# Shaping a nanobody against a bacterial DUF2249 protein

Let's begin on the surface our binder covers. The target, a bacterial DUF2249 domain-containing protein, presents a loop with two consecutive prolines. Beside them, one helix offers a glutamate and a hydrophobic patch, and another offers a lysine. An early loop and the C-terminal tail complete the site.

The target sequence: MNKEKFDVAGATVDFYRYNQDGYTIYEFDTSKSGPPEPMVNAMAGLQLLDKDSKLSMINHKAPGGLFPKVEQEFDYEINQLDDGRVQVLFSKKVGSANTTDFSANSCGG

The starting nanobody: EVQLLESGGGEVQPGGSLRLSCAASGFPFDDYYMSWYRQAPGKQREWVSTIDPGGKPFYAESVKGRFTISRDNAKNTLYLQMSSLRAEDTAVYYCAKYVMDGLGLSGPFIIYWGQGTLVTVKP

Here is the predicted structure of the unmutated complex.
């Protein structure tokens, strides 16, 4: 299956998309990146989600700081990969309001 | 008010070196993770390096072994020593501070950016 690279506003790593099980999957990998890359790219990707898409985040560990920030609007499942990395698969909760604060764009001086 | 002022950019030949500086003010500098990002023309901004409050560095694979991040907490200054520069390192380099909701409990995730300093590595 070929994953198609595409541009995501606010992202700092490459994002890819593909279809699986009737969903569009958006995927990025921050497993070789340091802070704040997992959070930056997860937040960029979550803004894309609707009922027909999911976000696949590949990282070296589950990002504990992210989940409380987004769990009111998104469900997630955590999958351990064979190579020790983690996949977090996010989906938008059915009927959820847009409650997540995606503001990460404060101007620096 | 948070201010981040980058300097030290310029033109350099391949294999050359530059040292970037970022003067920080308006926050307790030594409590925060600080980062360098870069953006080449026509490309998305990419992460280069991060240093935690205690001085532990993190590097993108593309710069490991060539770049060294450091900080001087007494001077509120972040540094990036760049060596073995290549044409693909040509970019505007940005100093960044983020308010980590690093405890994961509340608040917006916020990144503050400097205005950038241009590094040009001649072909």
């Amino acid at each position: 299956m070929n994953k198609e690279k595409f541009d995501v506003a606010g992202a700092t790593v490459d994002f890819y998309r593909y279809n699986q099980d009737g969903y569009t999957i958006y995927e990025f990998d921050t497993s070789k990146s340091g802070p704040p890359e997992p959070m930056v790219n997860a937040m960029a990707g979550l803004q894309l989600l609707d009922k027909d898409s999911k976000l696949s985040m590949i990282n070296h560990k589950a990002p504990g700081g992210l989940f409380p920030k987004v769990e009111q609007e998104f469900d997630y499942e955590i999958n351990q990969l064979d190579d020790g990395r983690v996949q977090v698969l996010f989906s938008k909760k059915v009927g959820s309001a847009n409650t997540t604060d995606f503001s990460a764009n404060s101007c620096g001086g | 008010e948070v201010q981040l002022l980058e300097s030290g950019g310029g033109e350099v030949q391949p294999g050359g070196s530059l040292r970037l500086s970022c003067a920080a003010s308006g926050f307790p500098f030594d409590d925060y993770y600080m980062s360098w990002y870069r953006q080449a023309p026509g490309k998305q901004r990419e992460w280069v390096s991060t240093i935690d409050p205690g001085g532990k560095p993190f590097y993108a694979e593309s710069v490991k072994g060539r770049f060294t991040i450091s900080r001087d907490n007494a001077k509120n200054t972040l540094y990036l020593q760049m060596s073995s520069l290549r044409a693909e390192d040509t970019a505007v380099y940005y100093c960044a501070k983020y308010v980590m909701d690093g405890l994961g409990l509340s608040g917006p995730f916020i990144i503050y950016w400097g205005q950038g300093t241009l590094v040009t590595v001649k072909p």

Every structure and binding effect we discuss is computed, and none is measured in a laboratory. Numbering is sequential along each chain and follows no antibody scheme. Each step modifies the best design so far, which we call the parent sequence.

## 1. Positions 108, 109 and 110

In the binder's CDR3 loop, we change proline 108 to tyrosine, phenylalanine 109 to tryptophan and isoleucine 110 to valine. Phe109 rests on target Pro36, Met39 and Val40, Pro108 grazes the target, and Ile110 has no regular partner.

With these in place, the binder is predicted to bind far worse. No reliable pose emerges, so we can only suspect crowding by the larger rings.

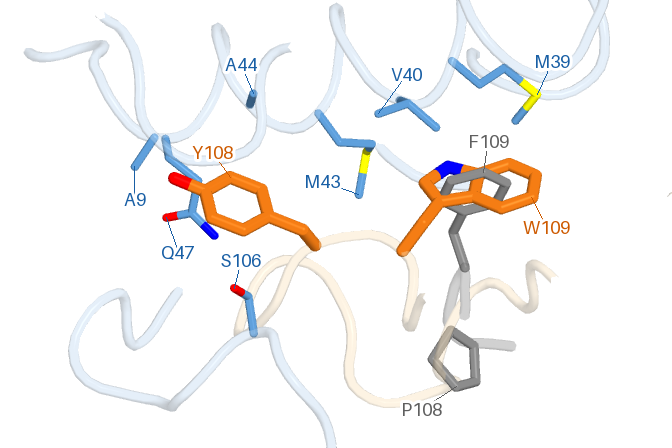
Tryptophan 109 and tyrosine 108 near target Met39 and Val40, with old side chains gray, new ones orange and target residues blue. These views use one predicted model apiece and draw its polar contacts as dashes; the description keeps to bonds found in a majority of the models.

## 2. Positions 33, 104 and 109

Next come tyrosine 33 to arginine, glycine 104 to asparagine and phenylalanine 109 to lysine. Tyr33 lies against target Pro35, Phe109 covers the hydrophobic patch, and Gly104 makes no lasting contact.

Predicted affinity falls far below the parent's, and the binder cannot be placed confidently. Two charges replacing rings on nonpolar surface is a plausible cause.

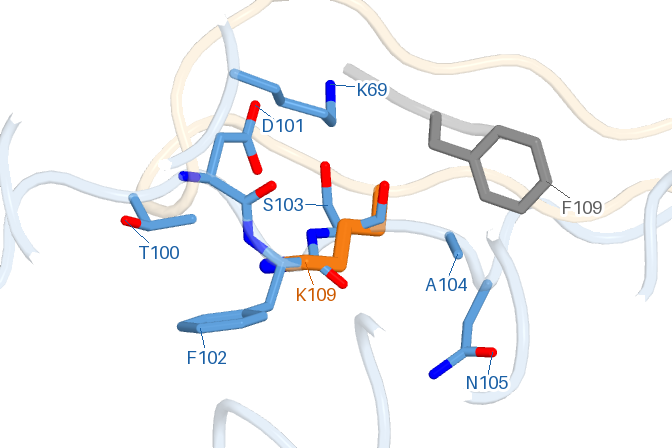
Lysine 109, overlaid on the parent's pose, near target Lys69 and Asp101.

## 3. Position 109

Now we try phenylalanine 109 to tryptophan alone, replacing the ring that meets target Pro36, Met39 and Val40.

The model says this weakens the interface. Tryptophan keeps only Met39, and binder Glu61 loses target Lys32. Even another aromatic side chain seems to fit this patch less well.

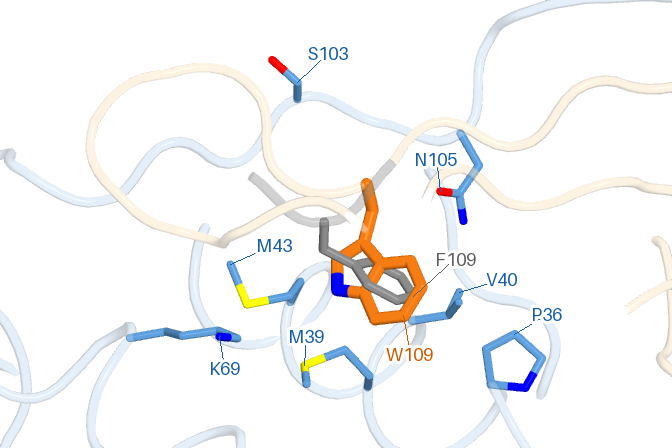
Tryptophan 109 beside target Pro36, Met39 and Val40.

## 4. Positions 59, 98 and 101

We change tyrosine 59 to tryptophan, tyrosine 98 to leucine and aspartate 101 to serine. Tyr98 spans target Pro35 and Pro36, Tyr59 brushes target Lys32, and binder Asp101 has no steady partner.

Under these substitutions, computed affinity hardly moves, and we keep the parent. Leu98 holds only Pro36. Binder Trp113 gains target Cys107, while contacts with target Ala11 and Val40 disappear, so gains and losses may cancel.

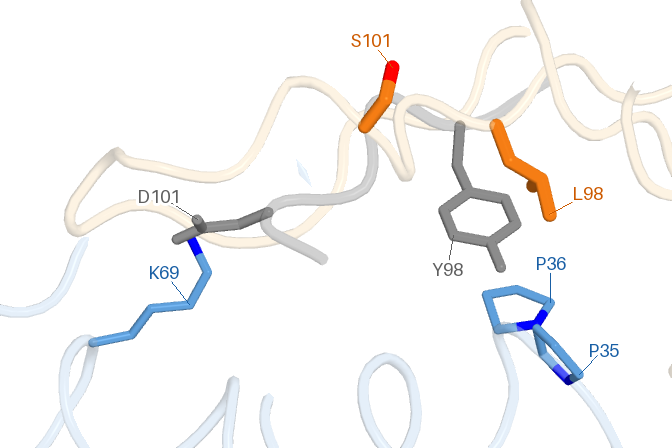
Leucine 98 and serine 101 with target Pro35, Pro36 and Lys69.

## 5. Positions 33, 50 and 98

Here we have tyrosine 33 to arginine, threonine 50 to serine and tyrosine 98 to histidine. All three original residues touch target Pro35, and Thr50 also hydrogen-bonds to its backbone.

Once these are introduced, the modelled interaction weakens sharply, leaving no dependable pose. Disturbing so much around one proline may be too costly, though we cannot blame any single substitution.

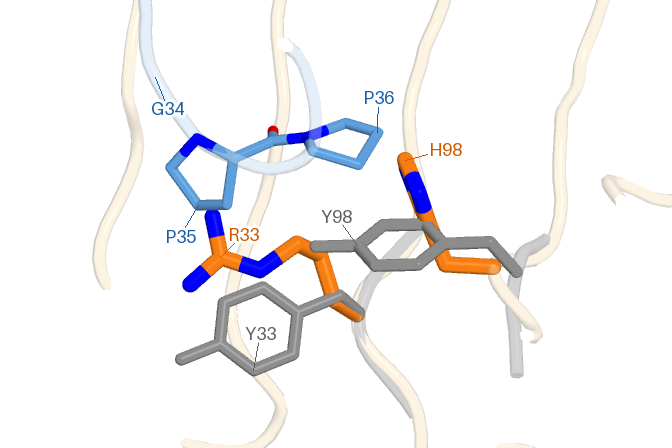
Arginine 33 and histidine 98, overlaid on the parent's pose, by target Pro35 and Pro36.

## 6. Position 98

Consider tyrosine 98 to phenylalanine, which removes just a hydroxyl from the ring against target Pro35 and Pro36.

With this in place, the binder is expected to bind better, and it becomes our parent sequence. Phe98 keeps both prolines, and binder Met100 now reaches Pro35. The hydroxyl appears dispensable, and removing it may let neighboring residues settle closer.

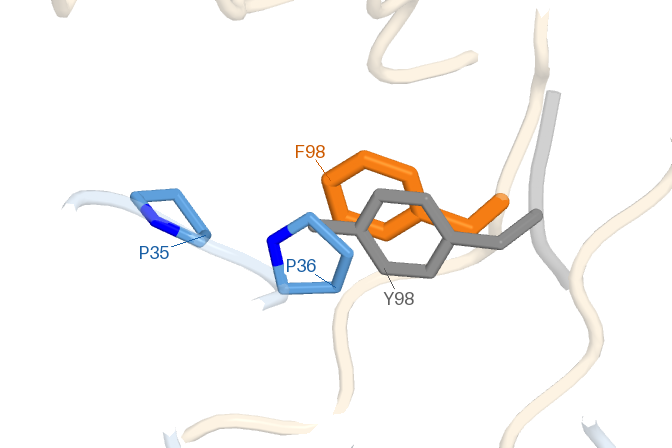
Phenylalanine 98 with target Pro35 and Pro36.

## 7. Positions 104, 109 and 111

We try glycine 104 to methionine, phenylalanine 109 to glutamate and isoleucine 111 to tyrosine. Gly104 has no regular contact, Phe109 touches its patch and target Lys69, and Ile111 shares a backbone hydrogen bond with target Ala104.

Predicted affinity is greatly diminished, with no trustworthy pose. A carboxylate is expensive to bury on hydrophobic surface, making glutamate a likely contributor.

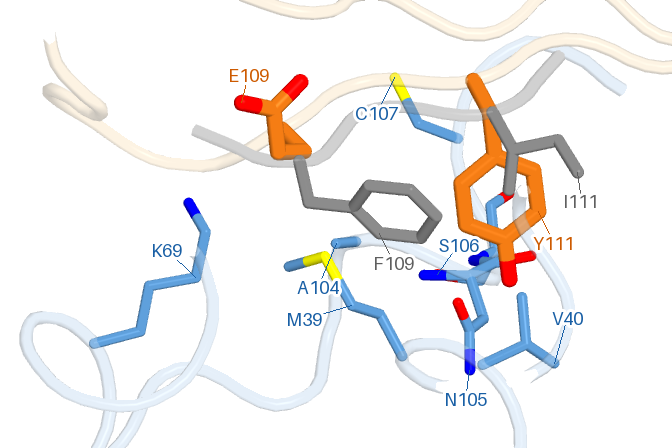
Glutamate 109 and tyrosine 111, overlaid on the parent's pose, near target Met39, Lys69 and Ala104.

## 8. Positions 106, 107 and 112

This step brings serine 106 to arginine, glycine 107 to aspartate and tyrosine 112 to glutamine. Gly107 skims target Lys69, and the other two have no consistent partner.

The model says the interface strengthens, so we carry all three forward. None of the new residues touches the target steadily, and the contacts leave this gain unexplained.

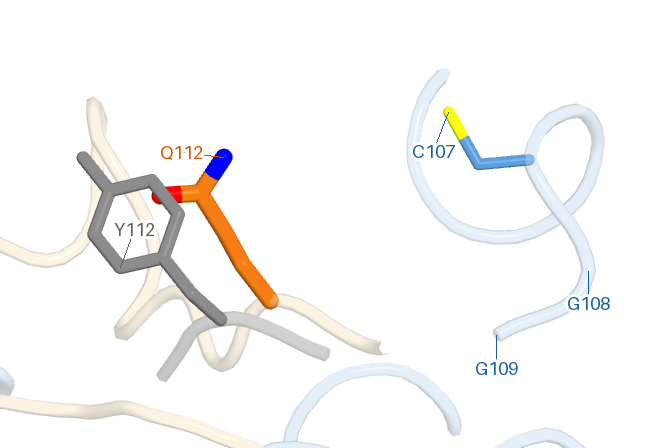
Glutamine 112 near target Cys107, Gly108 and Gly109.

## 9. Position 58

Over in CDR2, we change phenylalanine 58 to tyrosine. This ring lies across target Gly34 and Pro35.

Under this substitution, expected affinity stays about level, and the parent keeps Phe58. Tyrosine makes the same contacts, suggesting that the ring does the work and the hydroxyl adds little.

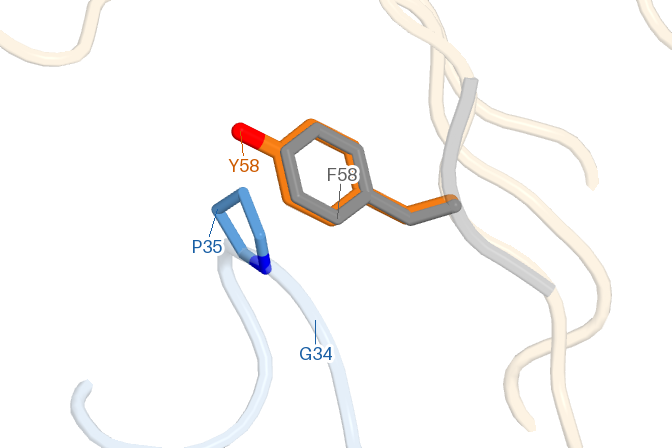
Tyrosine 58 with target Gly34 and Pro35.

## 10. Positions 31, 58 and 100

We now combine phenylalanine 58 to tyrosine with aspartate 31 to threonine and methionine 100 to tyrosine. Met100, like Phe58, touches target Pro35, while Asp31 has no stable contact.

Once these are introduced, the predicted interaction is essentially unchanged, and the parent stands. Both tyrosines preserve the earlier packing, apparently serving as equivalents. Binder Leu105 gains target Met39 without evident net benefit.

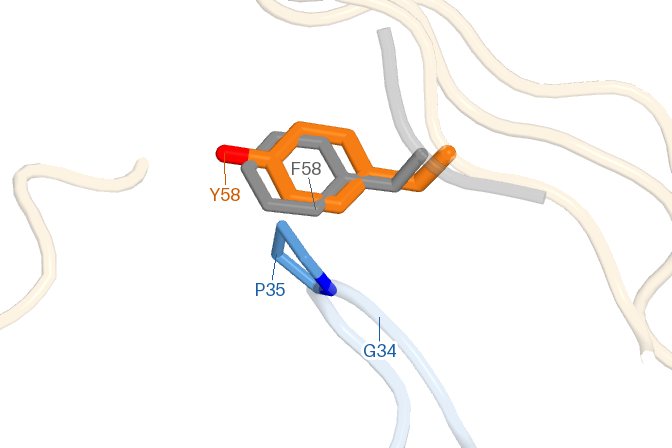
Tyrosine 58 in this variant, beside target Gly34 and Pro35.

## 11. Positions 35, 101 and 102

Take serine 35 to methionine, aspartate 101 to glutamate and glycine 102 to aspartate. Ser35 lightly touches the target's proline pair, Asp101 lacks a steady partner, and Gly102's backbone hydrogen-bonds to target Lys69.

With these in place, computed binding is far worse. Met35 presses on Pro36, while binder Phe98 and Met100 lose Pro35, perhaps crowded out. The hydrogen bond also goes, and both acidic residues merely graze Lys69 despite their complementary charge.

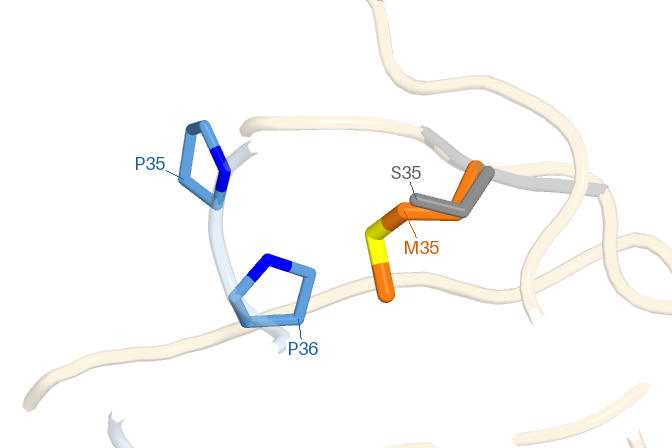
Methionine 35 with target Pro35 and Pro36.

## 12. Positions 98, 100 and 105

We change phenylalanine 98 to histidine, methionine 100 to tyrosine and leucine 105 to serine. Phe98 covers both target prolines, Met100 meets Pro35, and Leu105 brushes target Lys69 and Val70.

Predicted affinity improves, and this becomes the parent sequence. His98 keeps only Pro36, and Tyr100 has no steady contact. But Ser105's backbone now hydrogen-bonds to Lys69, binder Arg106 meets target Pro68, and binder Gln44 meets target Thr12. A better-seated loop may outweigh the lost packing, although the credit belongs to the set.

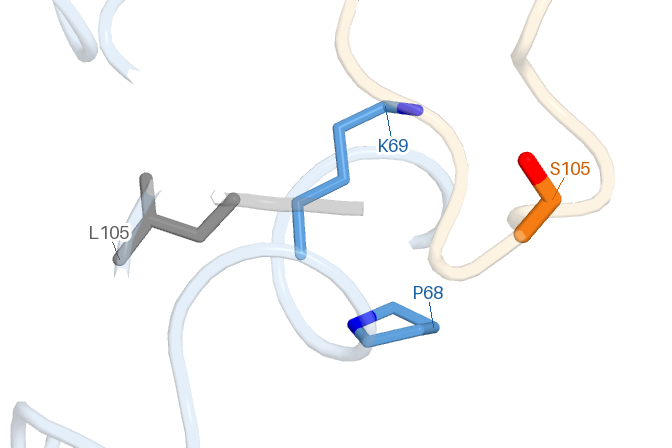
Serine 105 near target Pro68 and Lys69, with the previous binder overlaid on the new pose.

## 13. Position 105

What about serine 105 to glutamine? Serine's hydrogen bond to target Lys69 comes from its backbone.

The model says this greatly weakens the interface. Glutamine only skims target Gly65 and Lys69, the bond is gone, and binder Arg106 leaves target Pro68. Leucine also lacked that bond, so a small side chain may be what lets the backbone approach.

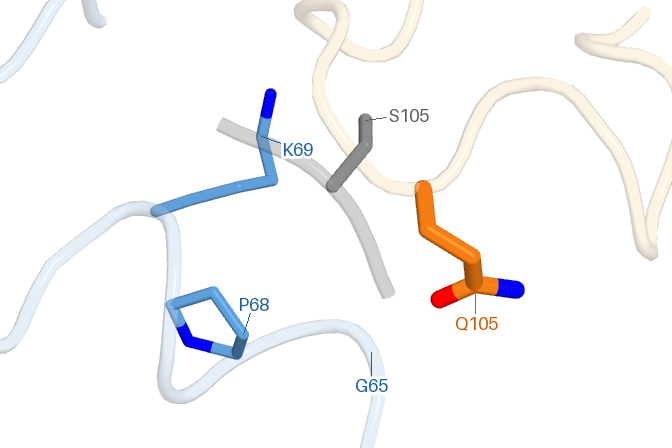
Glutamine 105 with target Gly65, Pro68 and Lys69.

## 14. Positions 104, 108 and 111

Next are glycine 104 to proline, proline 108 to tyrosine and isoleucine 111 to threonine. Gly104 grazes target Gly64, Gly65 and Pro68, Pro108 rests on target Asp101, and Ile111 brushes target Pro36 and Asn105.

Under these substitutions, modelled affinity drops steeply, and no convincing pose remains. Adding one proline and removing another may distort the loop.

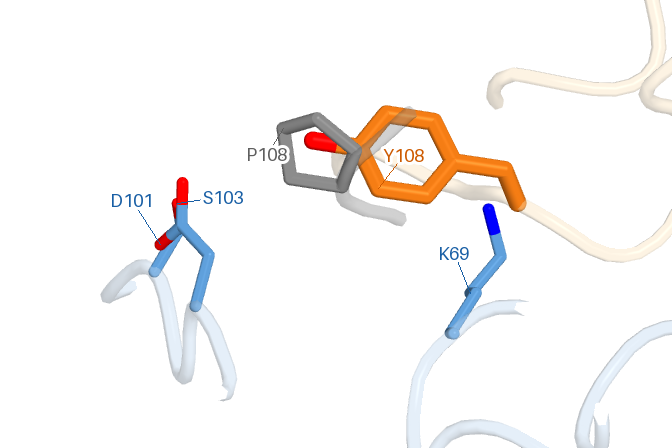
Tyrosine 108, overlaid on the parent's pose, near target Lys69, Asp101 and Ser103.

## 15. Positions 35, 108 and 109

We try serine 35 to methionine, proline 108 to tyrosine and phenylalanine 109 to methionine. Ser35 borders the target's proline pair, Pro108 meets target Asp101, and Phe109 contacts target Pro36, Met39 and Lys69.

Once these are introduced, the predicted interaction weakens severely, and the binder's placement is uncertain. Each position has featured in earlier losses, so several poor fits may be adding up.

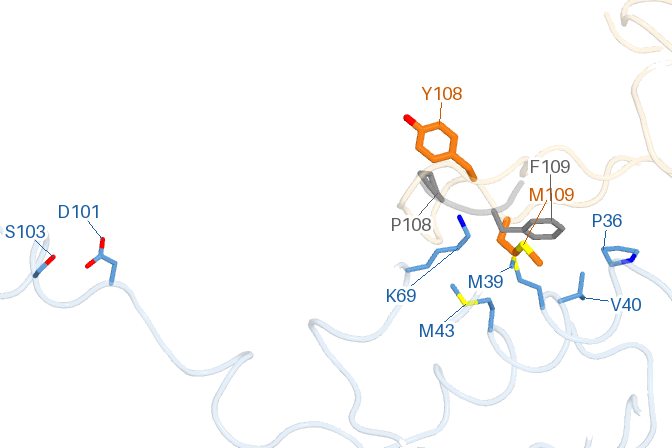
Methionine 109 and tyrosine 108 near target Pro36, Met39 and Asp101.

## 16. Position 112

Now we change glutamine 112 to leucine. This glutamine makes no consistent contact with the target.

With leucine in place, the binder is expected to bind far worse. Leu112 grazes target Asn105, Ser106 and Cys107, while packing on target Thr12 and Pro68 is lost. A hydrophobic residue here may unsettle the binder's seating, though these contacts hardly explain so large an effect.

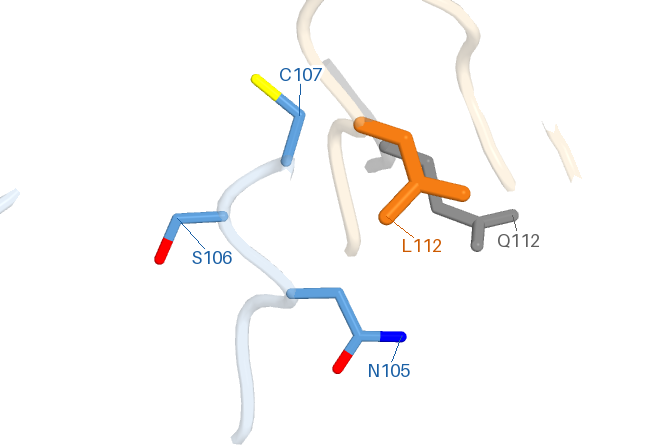
Leucine 112 beside target Asn105, Ser106 and Cys107.

## 17. Positions 33, 109 and 111

Here come tyrosine 33 to tryptophan, phenylalanine 109 to isoleucine and isoleucine 111 to arginine. Tyr33 lies on target Pro35, Phe109 on target Pro36, Met39 and Lys69, and Ile111 at the edge of Pro36.

Computed affinity is far below the parent's, without a reliable pose. Branched isoleucine may be a poor substitute for a flat ring, but either companion could also be responsible.

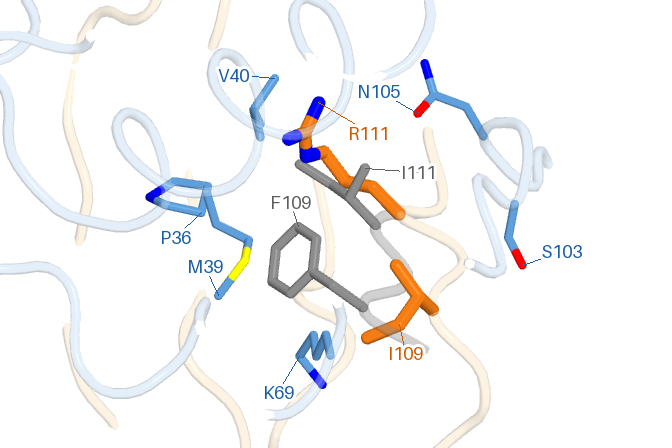
Isoleucine 109 and arginine 111, overlaid on the parent's pose, near target Pro36, Met39 and Asn105.

## 18. Positions 98, 111 and 112

We change histidine 98 to phenylalanine, isoleucine 111 to threonine and glutamine 112 to tyrosine. His98 touches target Pro36, Ile111 skims target Pro36 and Asn105, and Gln112 has no regular partner.

The model says the interface weakens greatly. Phe98 regains target Pro35 and Tyr112 meets target Cys107, but the pose shifts. Binder Asp107 and Phe109 lose target Lys69, and binder Gln44 loses its hydrogen bond to target Ala11. Local packing seems to come at the expense of the wider fit.

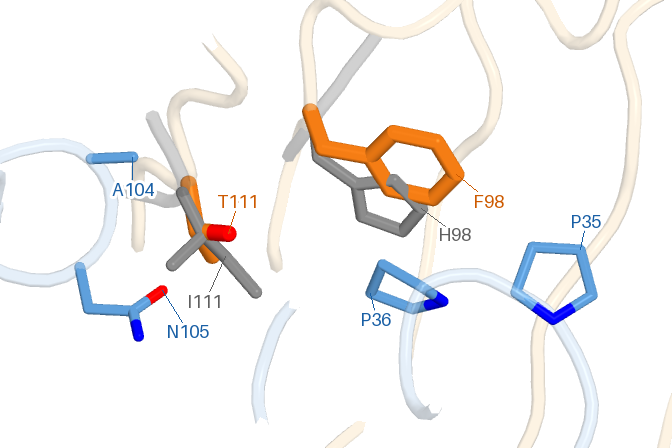
Threonine 111 and phenylalanine 98 with target Pro35, Pro36 and Asn105.

## What this target wants

The best design comes from step 12 and is predicted to bind far better than the start, with a confidently modelled interface. It carries His98, Tyr100, Ser105, Arg106, Asp107 and Gln112.

Its sequence: EVQLLESGGGEVQPGGSLRLSCAASGFPFDDYYMSWYRQAPGKQREWVSTIDPGGKPFYAESVKGRFTISRDNAKNTLYLQMSSLRAEDTAVYYCAKHVYDGLGSRDPFIIQWGQGTLVTVKP

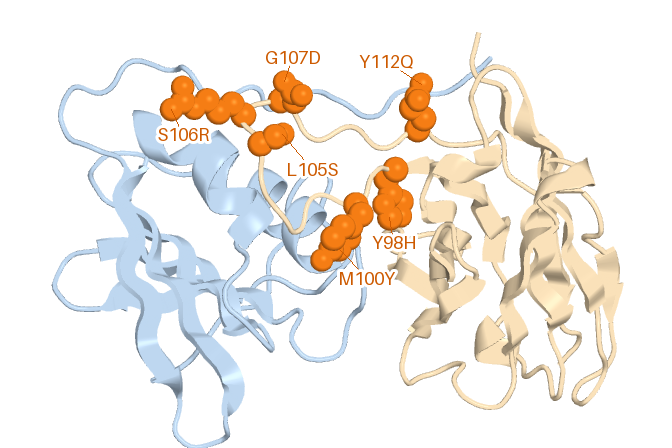
The final complex, with the target pale blue, the binder pale orange and side chains that differ from the start as orange spheres.

The predictions favor rings around the target's proline loop: binder Tyr33, Trp47, phenylalanine or tyrosine at 58, and histidine or phenylalanine at 98, depending on its neighbors. At 109, against target Pro36 and Met39, they favor phenylalanine. Every variant replacing it fares worse, although only tryptophan is tested alone.

Hydrogen bonds surround that core. Binder Tyr37 reaches target Glu37, Gln44 the backbone of target Ala11 and Val13, and Thr50 that of target Pro35. At target Lys69, the models favor backbone bonds from binder 105 and 107, with a small serine at 105. Alongside, binder Arg106 rests on target Pro68 and Pro108 on target Asp101.

They disfavor glutamine at 105 and leucine at 112, where polar glutamine does much better. From combined substitutions, they also caution against bulk at 35, tyrosine at 108 and charge at 33 or 109. Above all, they favor keeping the whole binder well seated over adding any one contact.